The starting design was a nanobody modelled against a DUF3892 domain-containing protein from Actinomycetes, with its CDR1 and CDR2 on a target helix and its CDR3 between that helix and the neighbouring strands. All structures and binding effects described here were computed, and none were measured. Residues are numbered sequentially along each chain, not by an antibody scheme.

Target: MAIEITHVRFGGTIKTEDEIVRYRWKNTGTGTTGESDKPTLVAWVESNPGAAVVGSGTNRVQVGVVDPVRGRKYLRTYADGKWTNNLVNLPTF

Starting nanobody: QVQLVESGGGLVQPGRSLRLSCAASGYTGEIDLMAWYRQAPGKQRELVASIVKRGSTYYADSVKGRFTISRDNGKNTVYLQMNSLKPEDTAVYYCNVFPDNYWGQGTQVTVSS

Structure prediction before any mutation:
């Protein structure tokens, strides 16, 4: 069971991955859509590694949880063993 | 049809406790995360607490130490024990499940002298 994150909302004017506070998503198995706050989605992604993505088809990039030394956990895409920035490039809502 | 039914709300004085329940029925898939949200008049709905199937929990800063979320093995039911209630906790409390988009109709909690 997987979700595709489709839109992001930033908490302020800084547009980095750790400043995203809310996500719009689609359940790829059921077709349902919804929105979730960062803590809800972080908890779910931690419990379901590999189940969240950005993009579709061959352009899919997995979403993981960053546990920084300072600050709260947040979501970021990764590919080929490296963190990437696909979330901040999604449309806002 | 999936239904989420909240119960346990009411009118209480500051400092008192309430226990909310949310029962999910008609659900044929796996419910992973269950959450409580609340919405006060004129405000946006906010996450209060969540619990994943494996037991990890989250609490909003405004309720940490006062509220406890739990779930019942086998009943698809989530609870919110709300202690030391404050007037600021007055809201309609909604149950939500994830990774789907089902919501209950809500239960009113009013904290007033």
């Amino acid at each position: 069971m997987a979700i595709e994150i489709t839109h992001v909302r930033f908490g302020g004017t800084i547009k980095t991955e750790d400043e995203i506070v809310r996500y719009r998503w689609k359940n790829t198995g059921t077709g349902t859509t919804g929105e979730s706050d960062k803590p809800t989605l972080v908890a779910w992604v931690e419990s379901n590694p590999g189940a969240a993505v950005v993009g579709s088809g061959t352009n899919r990039v997995q979403v993981g949880v960053v546990d920084p030394v300072r600050g709260r956990k947040y979501l970021r895409t990764y590919a080929d063993g490296k963190w990437t920035n696909n979330l901040v490039n999604l449309p806002t809502f | 049809q999936v239904q989420l039914v909240e119960s346990g709300g009411g009118l209480v004085q500051p400092g008192r406790s309430l226990r909310l329940s949310c029962a999910a029925s008609g659900y044929t898939g796996e419910i992973d995360l269950m959450a409580w949200y609340r919405q006060a008049p004129g405000k946006q709905r906010e996450l209060v607490a969540s619990i994943v199937k494996r037991g990890s929990t989250y609490y909003a800063d405004s309720v940490k130490g006062r509220f406890t979320i739990s779930r019942d093995n086998g009943k698809n039911t989530v609870y919110l024990q709300m202690n030391s209630l404050k007037p600021e906790d007055t809201a309609v409390y909604y149950c939500n499940v994830f990774p789907d988009n089902y919501w209950g109709q809500g239960t009113q909690v009013t904290v007033s002298s």

In CDR1, Asp32 and Leu33 met the target's Trp44, while Val52 and Tyr58 of CDR2 rested on the target's Ala43 and Pro39. In CDR3, Phe98 lay against the target's Ile3, Trp25, Leu41 and Trp44, and Pro99, Asp100 and Asn101 hydrogen-bonded along the strands. Framework Asp61 formed a salt bridge with the target's Arg72. This design was the initial reference, the best so far, against which mutants were compared.

The first mutant combined L33V and S56V. Leu33 had packed against the target's Thr40 and Trp44, whereas Ser56 in CDR2 had no lasting contact. Predicted binding was weaker. The mutant could not be placed reliably on the target, and the substitutions' separate effects were unresolved.

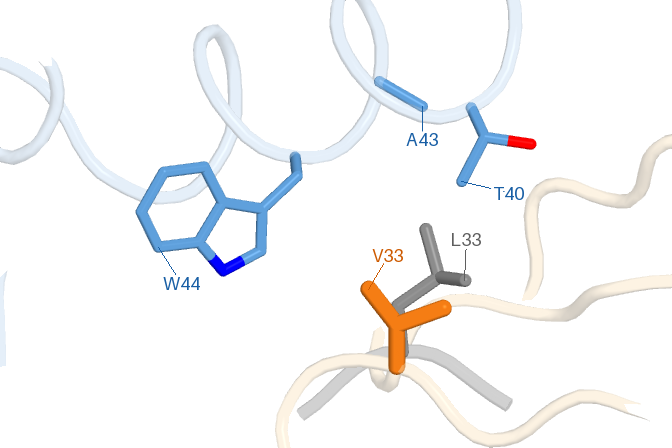
L33V beside the target's Thr40, Ala43 and Trp44, with the old side chain gray, the new one orange and target residues blue. Each close-up shows one of several predicted models, with close polar atoms joined by dashes; the description keeps to bonds found in a majority of the models.

K53R replaced a CDR2 lysine that made no consistent contact with the target. The mutant scored below the reference and had no dependable binding mode. The substitution kept the positive charge, and the contacts did not explain the loss.

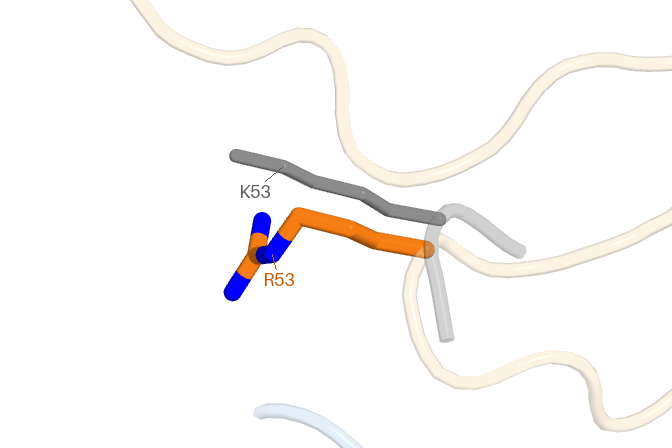
K53R, with no target residue near enough to be drawn.

Y58W was paired with N101I. Tyr58 had rested on the target's Pro39, and Asn101 had lain against the target's Trp25 while hydrogen-bonding to the Thr33 backbone. The pair was predicted to be damaging, and its placement was uncertain. Isoleucine has no side-chain hydrogen-bonding group and tryptophan needs more room, so either may have contributed.

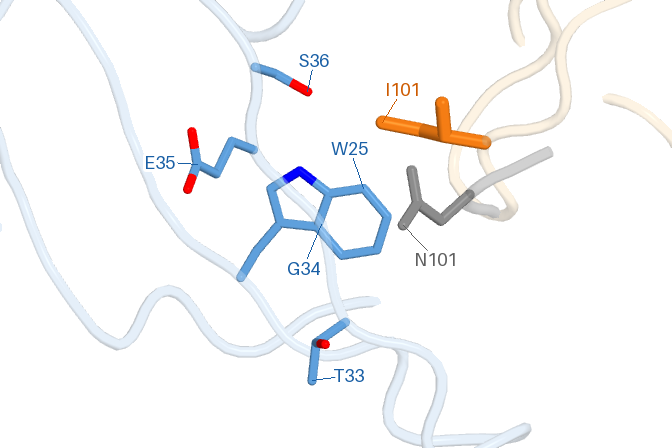
N101I with the target's Trp25 and the strand from Thr33 to Ser36.

R54K, Y58V and D100T came next. Arg54 in CDR2 had grazed the target's Ser47, Tyr58 had covered Pro39, and Asp100 had hydrogen-bonded to the target's Asn27, Thr30 and Thr32. This mutant was predicted to bind more weakly. No trustworthy complex emerged, though threonine may have been a poor substitute for the carboxylate among those polar partners.

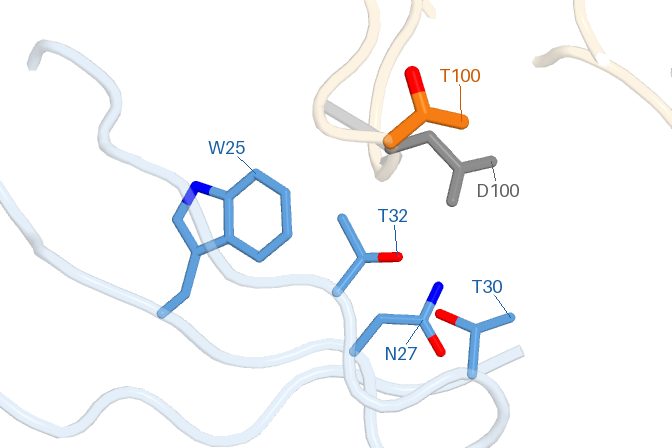
D100T near the target's Trp25, Asn27, Thr30 and Thr32.

D32G and Y58N replaced the aspartate that hydrogen-bonded to the target's Trp44 and Asn48 and the tyrosine on the target's Pro39. The result was a predicted loss, with no clear orientation. Glycine removes the polar side chain and asparagine offers a proline ring little nonpolar surface, both plausible costs.

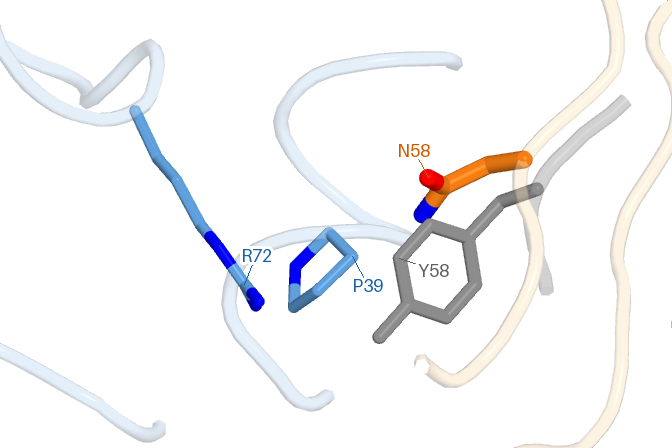
Y58N with the target's Pro39 and Arg72.

Another mutant carried R54K, D100L and N101E, altering the light contact with the target's Ser47 and the CDR3 residues bonded to the target's Asn27, Thr30, Thr32 and Thr33. It scored below the reference and was not docked convincingly. Leucine cannot make the aspartate's side-chain hydrogen bonds, and glutamate may have brought charge too near the target's Glu35.

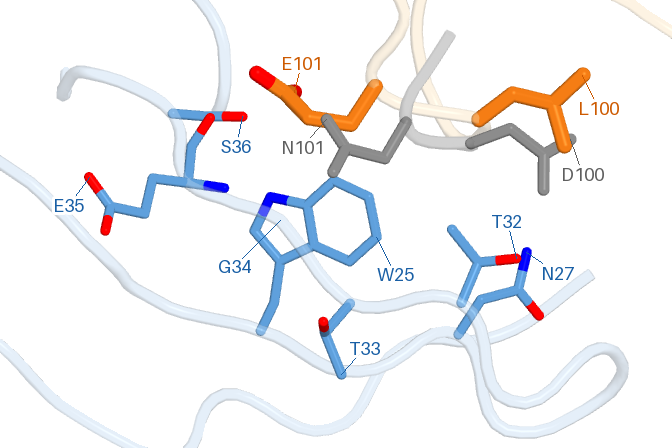
D100L and N101E along the target's Trp25, Asn27 and Thr32 to Ser36.

F98E changed only the ring nestled among the target's Ile3, Trp25, Leu41 and Trp44. Predicted binding was far weaker, and no credible complex was obtained. A carboxylate probably could neither fill this hydrophobic pocket nor make up for the water it would shed there.

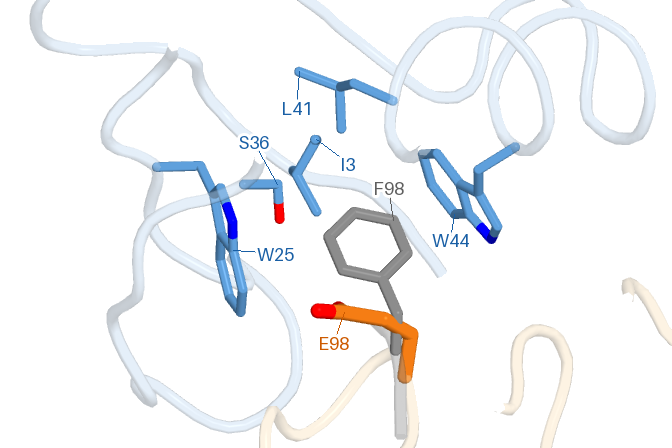
F98E laid onto the reference pose, among the target's Ile3, Trp25, Leu41 and Trp44.

R54K, S56V and Y58V were then combined in CDR2, where Arg54 had skimmed the target's Ser47, Ser56 had lacked a regular partner and Tyr58 had met the target's Pro39. The mutant was predicted to bind much more tightly and became the reference. Lys54 still brushed Ser47, Val56 lightly touched the target's Ala43, and Val58 packed on Pro39. The binder's Ser50 gained a hydrogen bond to the target's Thr40, while Asp32 lost its packing on Trp44 and the Asp61 salt bridge disappeared. Compact nonpolar side chains may have seated CDR2 better on the helix. Each substitution had already appeared in a lower-scoring mutant, so the credit went to the combination.

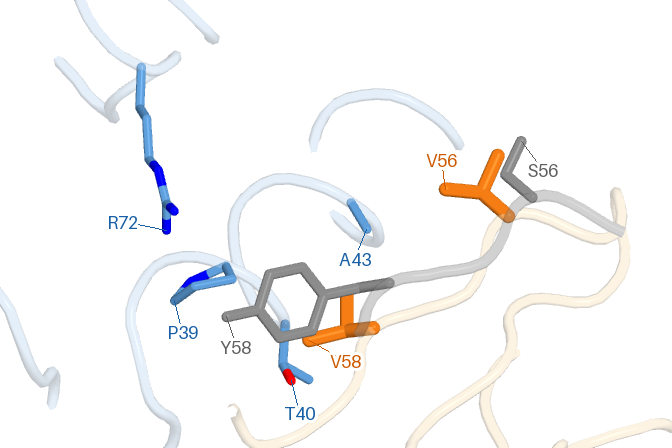
S56V and Y58V with the target's Pro39, Thr40, Ala43 and Arg72.

L33I was made on this new background, at the leucine touching the target's Thr40 and Trp44. A large predicted loss followed, and the binding mode became uncertain. Because the two side chains are isomers, shape was the likely cause, although the contacts did not show how.

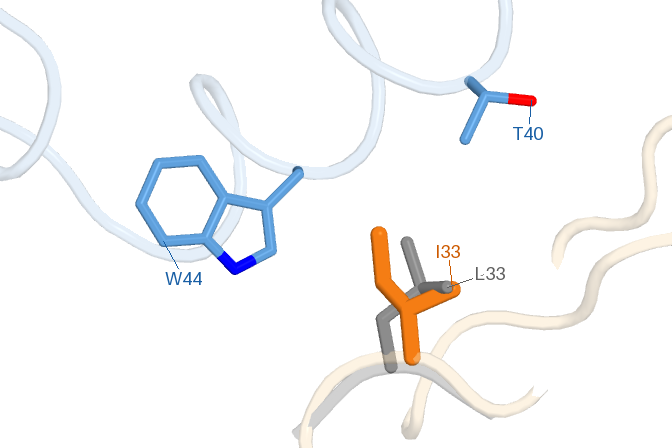
L33I beside the target's Thr40 and Trp44.

L33V, F98Y and P99I altered residues that all packed against the target's Trp44. Pro99 had also touched the target's Ala2 and bonded through its backbone to Asn27. The mutant scored far below the reference, without a reliable placement. A hydroxyl in the hydrophobic pocket or the loss of proline's constraint on CDR3 could have been responsible.

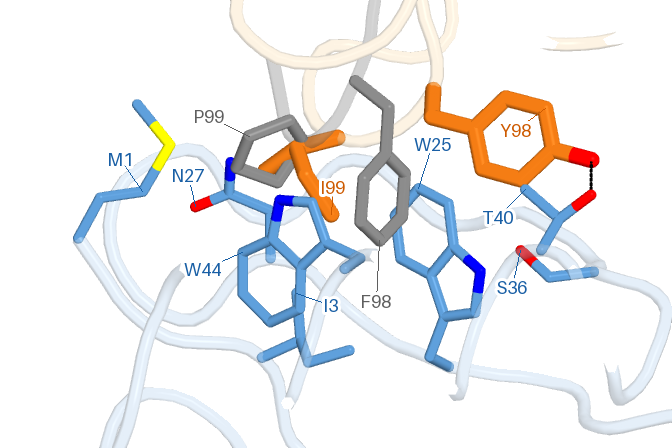
F98Y and P99I near the target's Ile3, Trp25, Asn27 and Trp44.

D32L, V58N and N101E were tried together. On the target, Asp32 had bonded to Trp44 and Asn48, Val58 had met Pro39, and Asn101 had engaged Trp25 and the Thr33 backbone. The set was predicted to be severely damaging and left the geometry unresolved. It removed a polar group from a hydrogen-bonding site and put one on a nonpolar contact, either of which may have mattered.

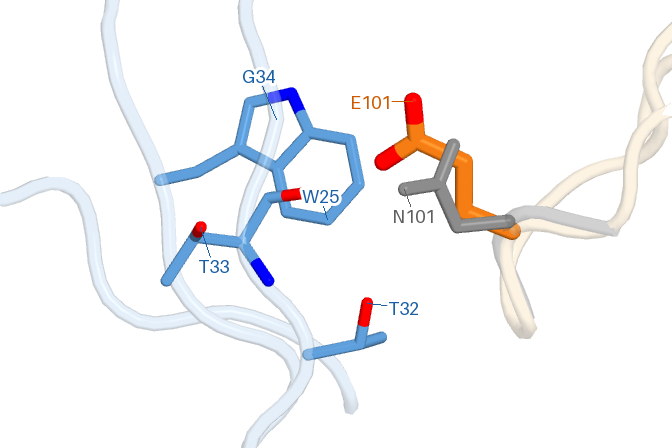
N101E laid onto the reference pose, near the target's Trp25, Thr32, Thr33 and Gly34.

K54N replaced the lysine that only glanced off the target's Ser47. Predicted binding was stronger, and the substitution was carried into the reference. Asn54 hydrogen-bonded to Ser47, suggesting that a short amide suited this hydroxyl better than a long, flexible cation.

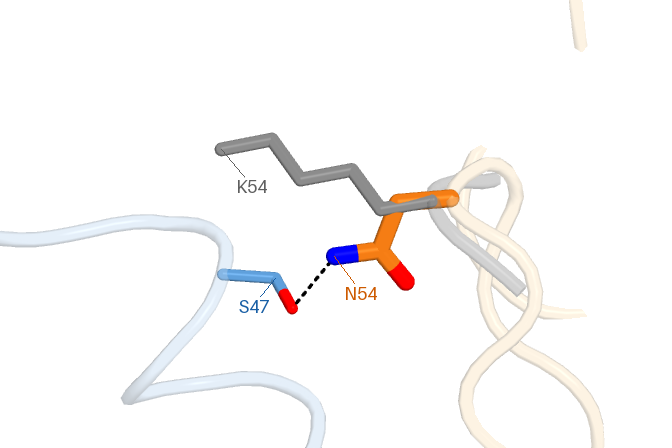
K54N beside the target's Ser47.

D32S and L33V shortened adjacent CDR1 side chains. Asp32 had bonded to the target's Trp44 and Asn48 and again packed on Trp44, while Leu33 had touched Thr40 and Trp44. The pair was predicted to be advantageous and joined the reference. Ser32 kept the hydrogen bond to Trp44 and Val33 kept the packing on it, but the Asn48 and Thr40 contacts were gone. Smaller, uncharged residues may have fitted around the indole more easily. Given its earlier appearances in weaker-scoring mutants, Val33 may have depended on its neighbours.

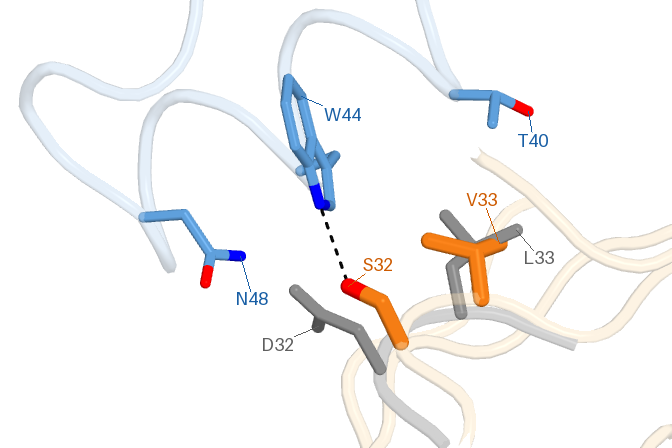
D32S and L33V with the target's Thr40, Trp44 and Asn48.

The next mutant held N54S, D100G and N101D. Asn54 had bonded to the target's Ser47, Asp100 by now only grazed the target's Asn27 and Thr32, and Asn101 had retained its Trp25 and Thr33 contacts. The substitutions were predicted to be tolerated, scoring about level with the reference, and were not kept. The nanobody shifted, leaving Ser54 without a stable partner and Gly100 lightly touching the target's Met1, Trp25 and Ser36. Asp101 lay against the target's Gly34 and Glu35 and bonded to the Glu35 backbone. Val33 gained packing on the target's Thr40 and Ala43, and framework Tyr37 on the target's Asp37. These additions apparently offset the lost contacts of the binder's Ser32, Ser50 and Val58.

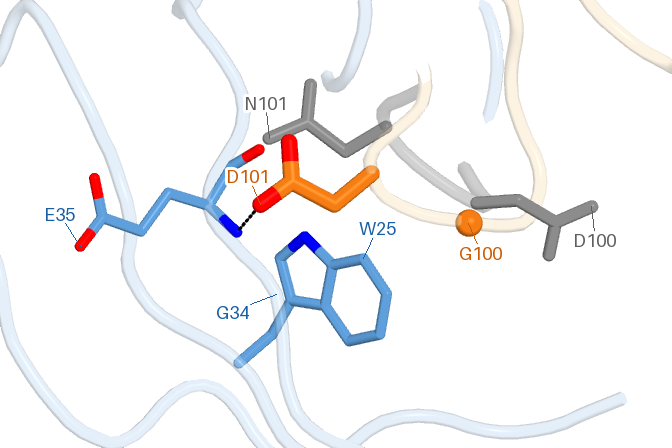
D100G and N101D near the target's Trp25, Gly34 and Glu35, with the old binder laid onto the new pose.

V56S and V58Y restored the starting residues where Val56 had brushed the target's Ala43 and Ser47 and Val58 had sat on Pro39. The mutant was predicted to bind far more weakly and could not be positioned with confidence. This supported a role for the valines as a pair, without showing which mattered more.

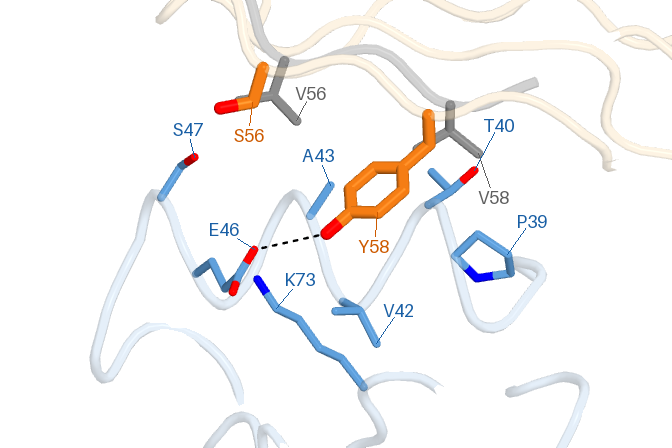
V56S and V58Y against the target's Pro39, Thr40, Ala43 and Ser47.

S32L and S50Y replaced the serines hydrogen-bonded to the target's Trp44 and Thr40, respectively. Predicted binding was much weaker, and the model settled on no dependable arrangement. Both replacements were far bulkier and probably crowded the helix as well as disrupting those bonds.

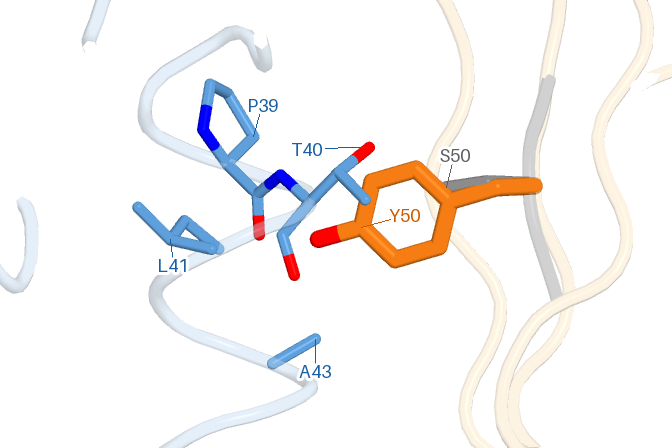
S50Y laid onto the reference pose, by the target's Pro39, Thr40, Leu41 and Ala43.

S50E, F98M and P99G changed the serine bonded to the target's Thr40, the ring in the hydrophobic pocket and the proline whose backbone bonded to the target's Asn27. The outcome was a large predicted loss, with the complex poorly defined. Charge against the helix, loss of aromatic packing and a looser CDR3 were all possible causes.

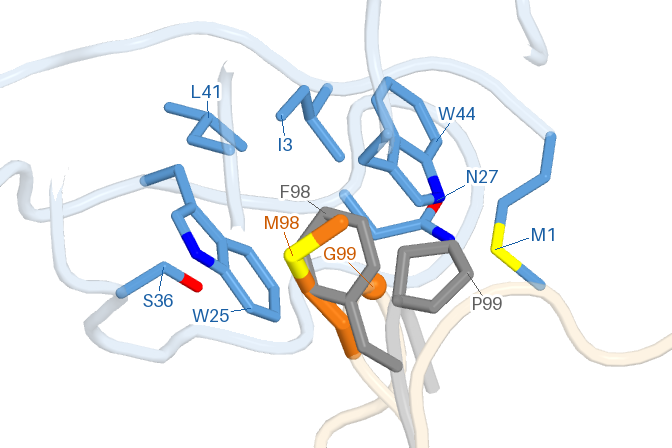
F98M and P99G among the target's Ile3, Trp25, Asn27, Leu41 and Trp44.

The best design overall was the reference established by D32S and L33V, which also carried R54N, S56V and Y58V relative to the start. It had a confidently modelled interface and scored far above the starting design, although framework Lys64 lay near the like-charged Arg72 of the target.

Final nanobody: QVQLVESGGGLVQPGRSLRLSCAASGYTGEISVMAWYRQAPGKQRELVASIVKNGVTVYADSVKGRFTISRDNGKNTVYLQMNSLKPEDTAVYYCNVFPDNYWGQGTQVTVSS

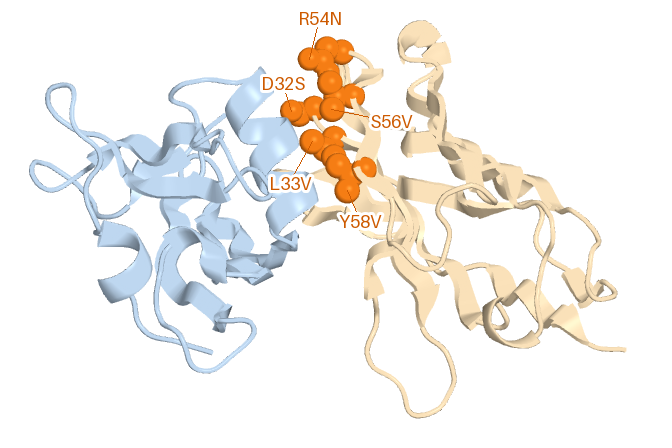
The final complex, with the target pale blue, the binder pale orange and side chains that differ from the start as orange spheres.

For this target, the predictions favored phenylalanine at binder position 98, in the pocket formed by the target's Ile3, Trp25, Leu41 and Trp44. Beside it, Pro99 and Asn101 supplied hydrogen bonds to the target's strands. Along the helix, the models preferred compact side chains: valines at 33, 52, 56 and 58 facing the target's Trp44, Ala43 and Pro39, and small polar residues at 32, 50 and 54 bonding to its Trp44, Thr40 and Ser47. The salt bridge to the target's Arg72 appeared dispensable. The clearest things to avoid were charge at 98, isoleucine at 33 and, less intuitively, arginine at 53. Bulky residues at 32, 50 and 58, asparagine at 58 and replacements of Pro99 were also disfavored, but only as parts of combinations.